User: The target is large ribosomal subunit protein eL20.

Target sequence: MQAYRVLGSFPNGKNIQEFTMDVVASDEADARHRVESNFGSRHRVSRRFVNIASIEVIDPSDSKEPKVISAFRGDTSPSAAVATESSAASEEE

Starting minibinder: QSRSERVRRDAILSYRYHRYLLLQARREYRRLPRGRRGRVRQEIYNIYYNFDFHAYEYLDEVPDDPRLRREIRRRMRRIKRLVRRIL

A model of the two together, with the target as the first chain:
Amino acid sequence: MQAYRVLGSFPNGKNIQEFTMDVVASDEADARHRVESNFGSRHRVSRRFVNIASIEVIDPSDSKEPKVISAFRGDTSPSAAVATESSAASEEE
Amino acid sequence: QSRSERVRRDAILSYRYHRYLLLQARREYRRLPRGRRGRVRQEIYNIYYNFDFHAYEYLDEVPDDPRLRREIRRRMRRIKRLVRRIL
Repeated sequence: MQAYRVLGSFPNGKNIQEFTMDVVASDEADARHRVESNFGSRHRVSRRFVNIASIEVIDPSDSKEPKVISAFRGDTSPSAAVATESSAASEEE
Repeated sequence: QSRSERVRRDAILSYRYHRYLLLQARREYRRLPRGRRGRVRQEIYNIYYNFDFHAYEYLDEVPDDPRLRREIRRRMRRIKRLVRRIL
């Protein structure tokens, strides 16, 4: 599971509507599918009209969406533990 | 914390955040001449679609909590009404 930032657009009447969505997903394909399915089922925008401009892995702390922040709160991965120790060492300098 | 407790907290925080953004955008929308409102209108719709997406994600996490689901759906209706009132 990672945090993804999905940027895209879809036609909305006479205008092109842009969107940004932060999602928790297993991979890029999962993130794309969830966003496209949401527009199709909830807003009646056919998947072929949903344009995904980018999907990027983000640091969850850079999201404002509570679900994204909450999903990774207190992450204890080995990489996170090492980064924390490195930060503490830097502050002592 | 149970899943329902976590979702209840996160859903209301998401609602409060997006409502706050909409109220700020309303202020800017009302200040601008009609011909110059396009970008803020886009921003308002972006806030709405983002909130709505996450609200459905929260609903999917708590299929067996009808009280919480009603609360989330009520907030979705409130946001939709607010957007319609602004635009």

Advisor: Every structure and effect on binding described here is a computational prediction, not a measurement.

User: Is binding to the target preserved in the binder's Y48N variant?

Advisor: No, it's predicted to be reduced. Y48, in the binder's second helix, rests against target H43, while the smaller asparagine finds no lasting contact. Binder D52 also loses its hydrogen bond to H43, so the ring may help organise this patch. Y48 stays.

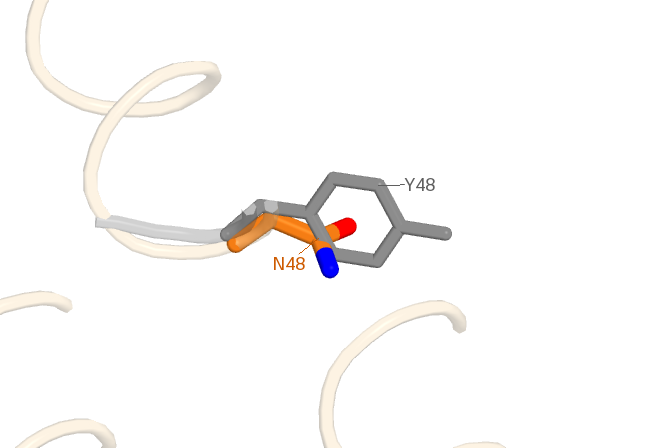
Y48N, with the old binder laid onto the new pose, the old side chain gray and the new orange; target residues, blue in close-ups, are too distant to appear here. The close-ups each come from a single predicted structure, whose polar contacts are dashed; the text follows the consensus of the predictions, so the two can differ.

User: Rate H54R: helps, hurts, or neutral?

Advisor: It hurts predicted binding badly. H54, in the second helix, hydrogen-bonds to the backbone of target D22 and lies against target E65. The arginine variant cannot be placed reliably on the target, so its contacts are unknown. The long, charged side chain may not fit where the compact ring does.

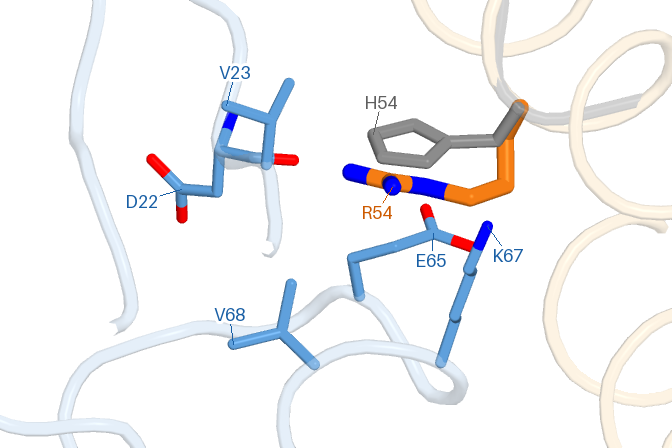
H54R laid onto the earlier design's pose, with target D22, V23, E65 and K67.

User: Summarise the binding consequence of N50L.

Advisor: Reduced binding is predicted. N50, also in the second helix, hydrogen-bonds to the backbone of target T20. Leucine touches target M21 instead, and binder S14 and Y58 lose their hydrogen bonds to target E65 while binder H18 gains one. The new hydrophobic contact apparently cannot make up for the bond to the backbone.

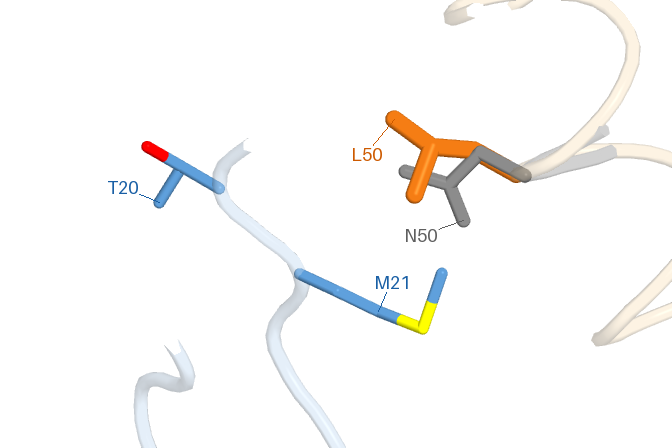
N50L beside target T20 and M21, with the old binder laid onto the new pose.

User: Would swapping the best design so far for the Q42V variant improve our hit?

Advisor: Yes, a predicted improvement, and Q42V is carried forward. In the second helix, Q42 lies against target Q17 and hydrogen-bonds to the backbone of target I16 and E18. Valine keeps only the bond from its own backbone to Q17. Elsewhere, binder N50 and F53 gain contact with target M21 and R34 respectively, and binder R9 is no longer near the like charge of target R73. The smaller side chain may let the helix settle better.

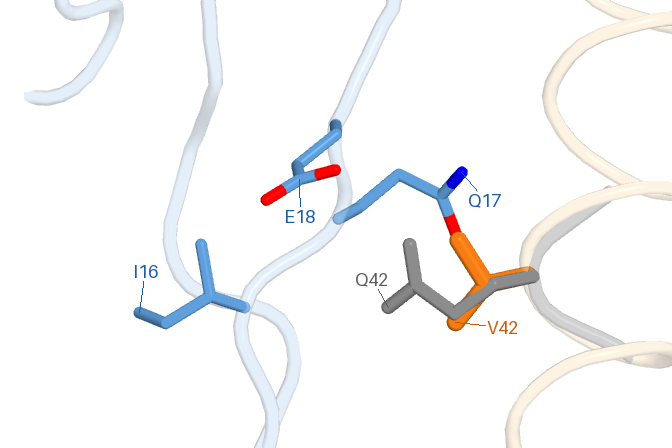
Q42V beside target I16, Q17 and E18, with the old binder laid onto the new pose.

User: Is binding preserved when N46L is added to that design?

Advisor: No, predicted binding falls sharply. N46, in the second helix, touches target F19 and hydrogen-bonds to the backbone of target T20. Leucine lies against E18 and F19, but its side chain cannot form that bond. The bonds from binder N50 to T20 and binder V42 to target Q17 also go, suggesting that N46 aligns the helix along this strand.

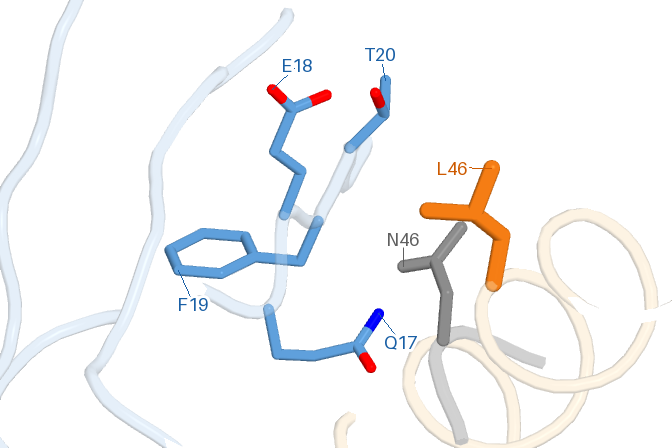
N46L with target Q17, E18, F19 and T20.

User: Does D52E help, hurt, or make no difference?

Advisor: It hurts, according to the prediction. D52, in the second helix, sits against target H43 and hydrogen-bonds to it. Glutamate only grazes target N38, R42 and H43, and binder Y48 loses contact with H43 too. The charge is unchanged, so the extra length is the likely problem.

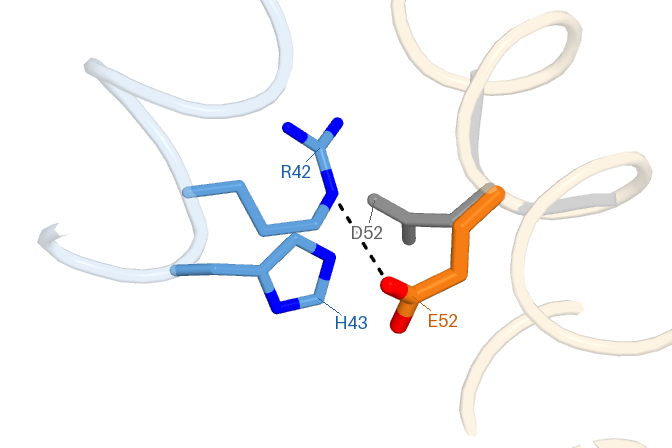
D52E with target R42 and H43.

User: What is the binding consequence of N46Q?

Advisor: Greatly reduced binding is predicted. Glutamine touches target E18 but gives up asparagine's contact with F19 and its bond to the T20 backbone. The binder shifts, gaining a salt bridge from its D60 to target R42 while its Y48 leaves target H43. Together with the leucine trial, this suggests position 46 needs both an amide and a short reach.

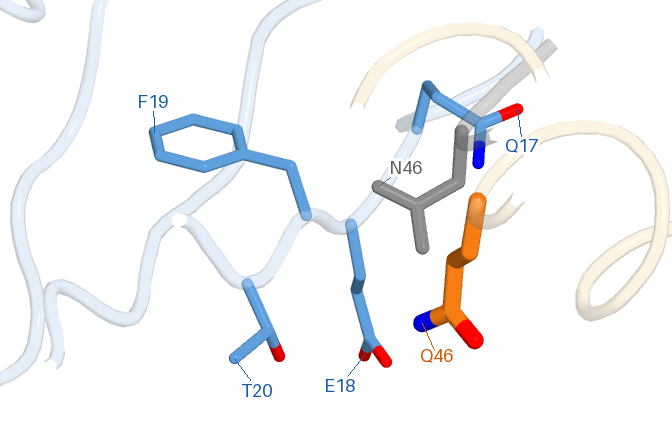
N46Q with target Q17, E18, F19 and T20.

User: Would moving to the Y45L variant improve our hit?

Advisor: Yes, it's a computed improvement, so Y45L joins Q42V. Both side chains rest on target Q17 from the second helix, but the binder shifts with leucine. Binder H18 and H54 take over from S14 and Y58 in hydrogen-bonding to target E65, and binder Y17 gains contact with target P66 as D10 loses it. Less bulk may permit a better overall seating.

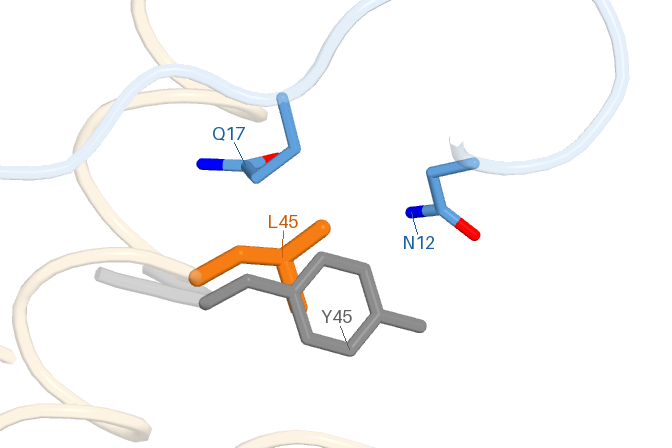
Y45L with target N12 and Q17.

User: With Y45L in place, is binding preserved in the D52E variant?

Advisor: No, it's again predicted to drop. Glutamate now forms a salt bridge with target R42, but loses aspartate's contacts with target H43. The pose shifts, binder Y48 parts from H43, and binder V42 loses its bond to target Q17. Both glutamate trials suggest that holding H43 matters, and D52 stays.

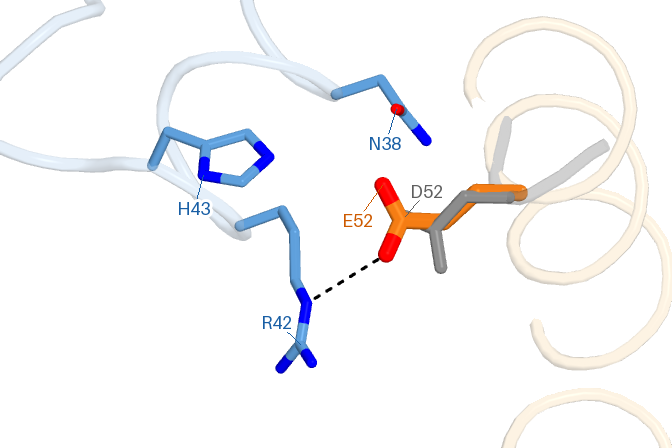
D52E with target N38, R42 and H43.

User: Rate R9H: helps, hurts, or neutral?

Advisor: Neutral in the prediction, so R9 remains. In the binder's first helix, it only brushes target S70 and S77, and histidine has no consistent partner. The salt bridge from binder E57 to target K67 disappears without evident cost.

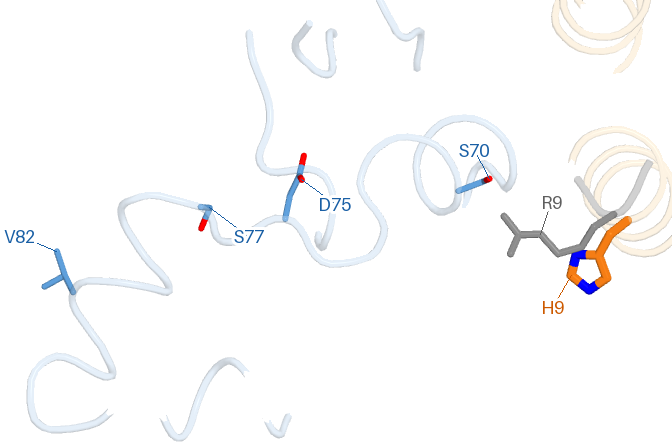
R9H with target S70, D75, S77 and V82.

User: Sum up what R16K does to binding.

Advisor: Predicted binding is essentially unaltered. R16, in the first helix, lies against target E91, while lysine keeps the positive charge and just skims target A88. The E91 contact seems to matter little, and the replacement is not kept.

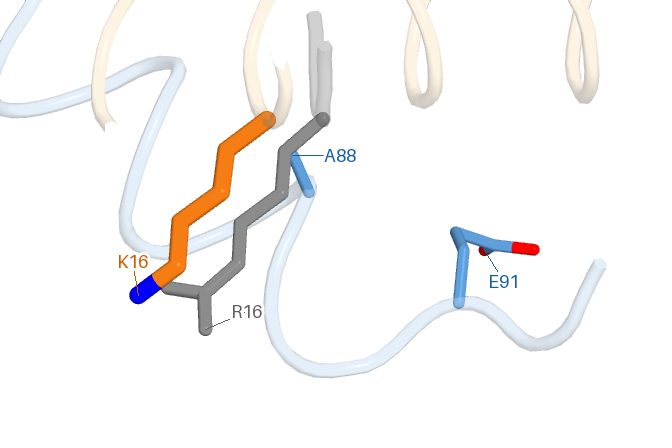
R16K with target A88 and E91.

User: Would the Y56T variant improve on the best design so far?

Advisor: Yes, an improvement is predicted, and Y56T is kept. Y56, in the second helix, leans on target R42, whereas threonine hardly reaches R42 or N38. Binder D52 gains a salt bridge to R42 while still holding target H43. Removing the bulky ring may free R42 to pair with the aspartate.

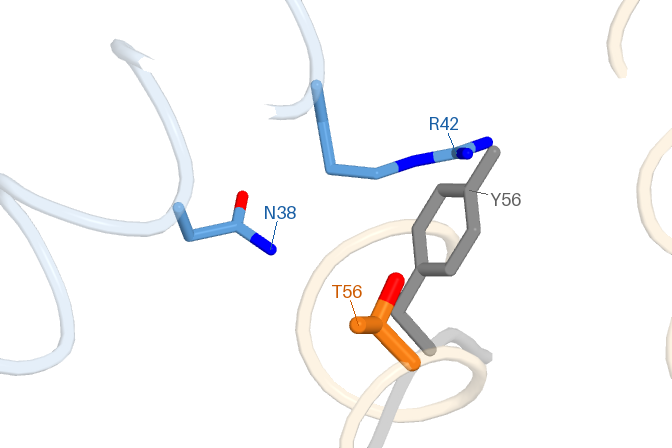
Y56T with target N38 and R42.

User: Is binding preserved if that design takes L23K?

Advisor: Yes, it's predicted to be essentially preserved. Neither side chain at this first-helix position stays in touch with the target, which probably explains why the added charge is tolerated. L23 remains.

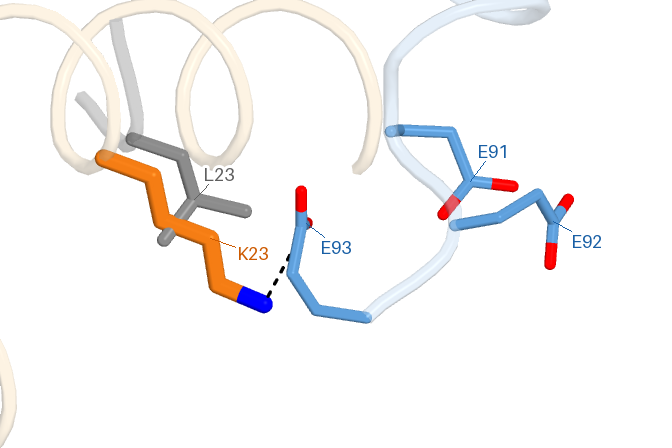
L23K with target E91, E92 and E93.

User: Is E57D helpful, harmful, or neutral?

Advisor: Neutral, as modelled. From the second helix, either acid forms salt bridges with target R34 and K67. Charge seems to count for more than length here, perhaps because both partners are long and flexible. E57 stays.

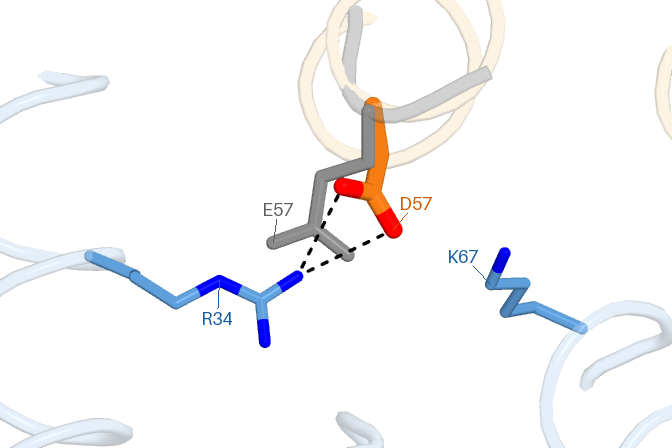
E57D with target R34 and K67.

User: Summarise the effect of R16N on binding.

Advisor: Little change is expected. In the best design so far, R16 has no stable target contact, and asparagine makes none either. Binder R9 is no longer close to the positive target R73, but no benefit shows, and R16 remains.

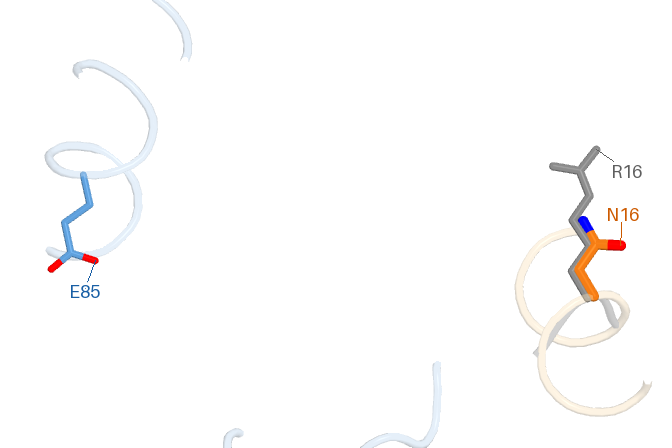
R16N with target E85.

User: Would swapping to the Y17R variant improve our hit?

Advisor: No, it's predicted to be a lateral change. Y17, in the first helix, rests on target K64 and P66. Arginine keeps the K64 contact and bonds to that residue's backbone, but leaves P66, while binder H18 and H54 lose their hydrogen bonds to target E65. The gain and losses may cancel, and Y17 stays.

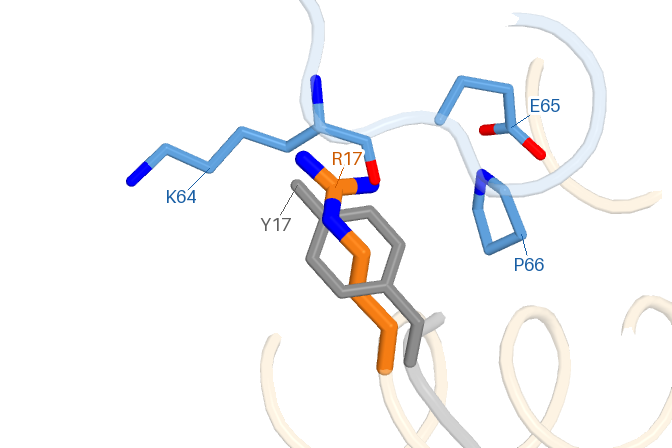
Y17R with target K64, E65 and P66.

User: Is binding preserved in the P33S variant?

Advisor: Yes, essentially preserved in the prediction. Neither residue engages the target from this binder loop, and proline's rigidity appears dispensable. The replacement is not adopted.

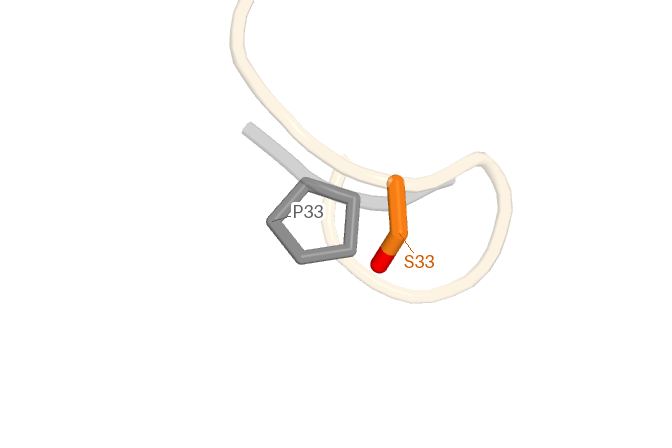
P33S, with no target residue near enough to draw.

User: Rate R16K on the best design so far: helps, hurts, or neutral?

Advisor: Neutral again, by prediction, so R16 stays. Neither arginine nor lysine holds a target contact here. Binder E57 loses its salt bridge to target K67, apparently at little cost.

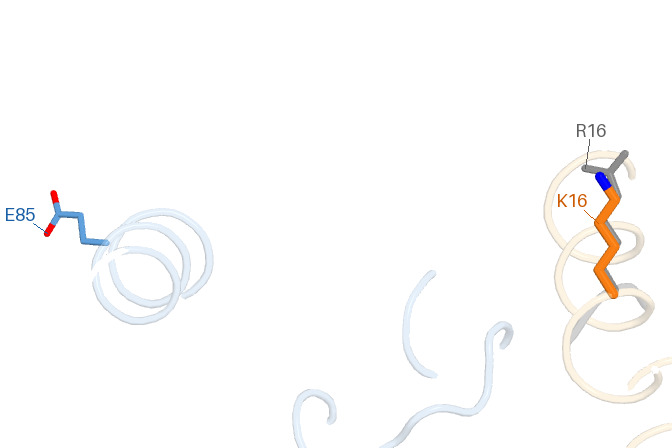
R16K with target E85.

User: Which design is best overall, and what does this target want from a binder?

Advisor: The best carries Q42V, Y45L and Y56T. It is predicted to bind far better than the start, with a confidently modelled interface.

Final sequence: QSRSERVRRDAILSYRYHRYLLLQARREYRRLPRGRRGRVRVEILNIYYNFDFHATEYLDEVPDDPRLRREIRRRMRRIKRLVRRIL

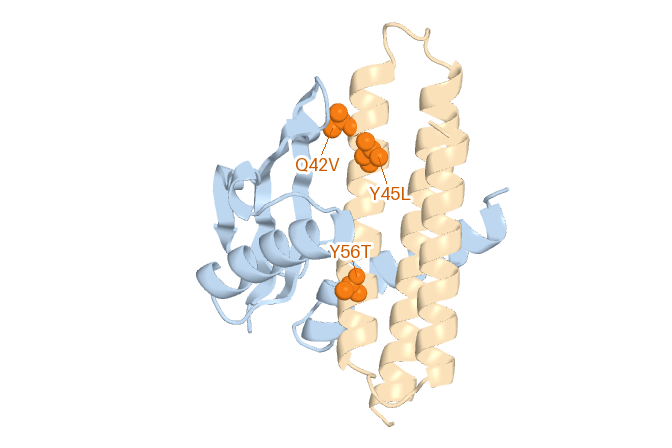
The final complex, with the target pale blue, the binder pale orange and side chains that differ from the start as orange spheres.

The predictions favor a second helix that meets the target's strand backbone with compact hydrogen-bonding side chains: N46 and N50 to target T20, and H54 to target D22. Aromatic rings supply much of the packing, with binder Y49 against target F10, Q17, F39 and H43, and binder F53 against target M21, V23, R34, V35 and N38, though no trial tests either ring.

Target H43 is best served by binder Y48 and the short acid D52, which also pairs with target R42. Either acid at binder position 57 suits target R34 and K67, and binder E61 pairs with K67 too. The first helix adds contacts from S14, Y17 and H18 around target K64 to P66. At binder positions 42, 45 and 56, the smaller valine, leucine and threonine are favored over the originals.

The predictions argue against leucine at binder position 46 or 50, a longer side chain at 46, 52 or 54, and asparagine in place of Y48. The replacements tried at 9, 16, 17, 23 and 33 are tolerated but bring no predicted gain.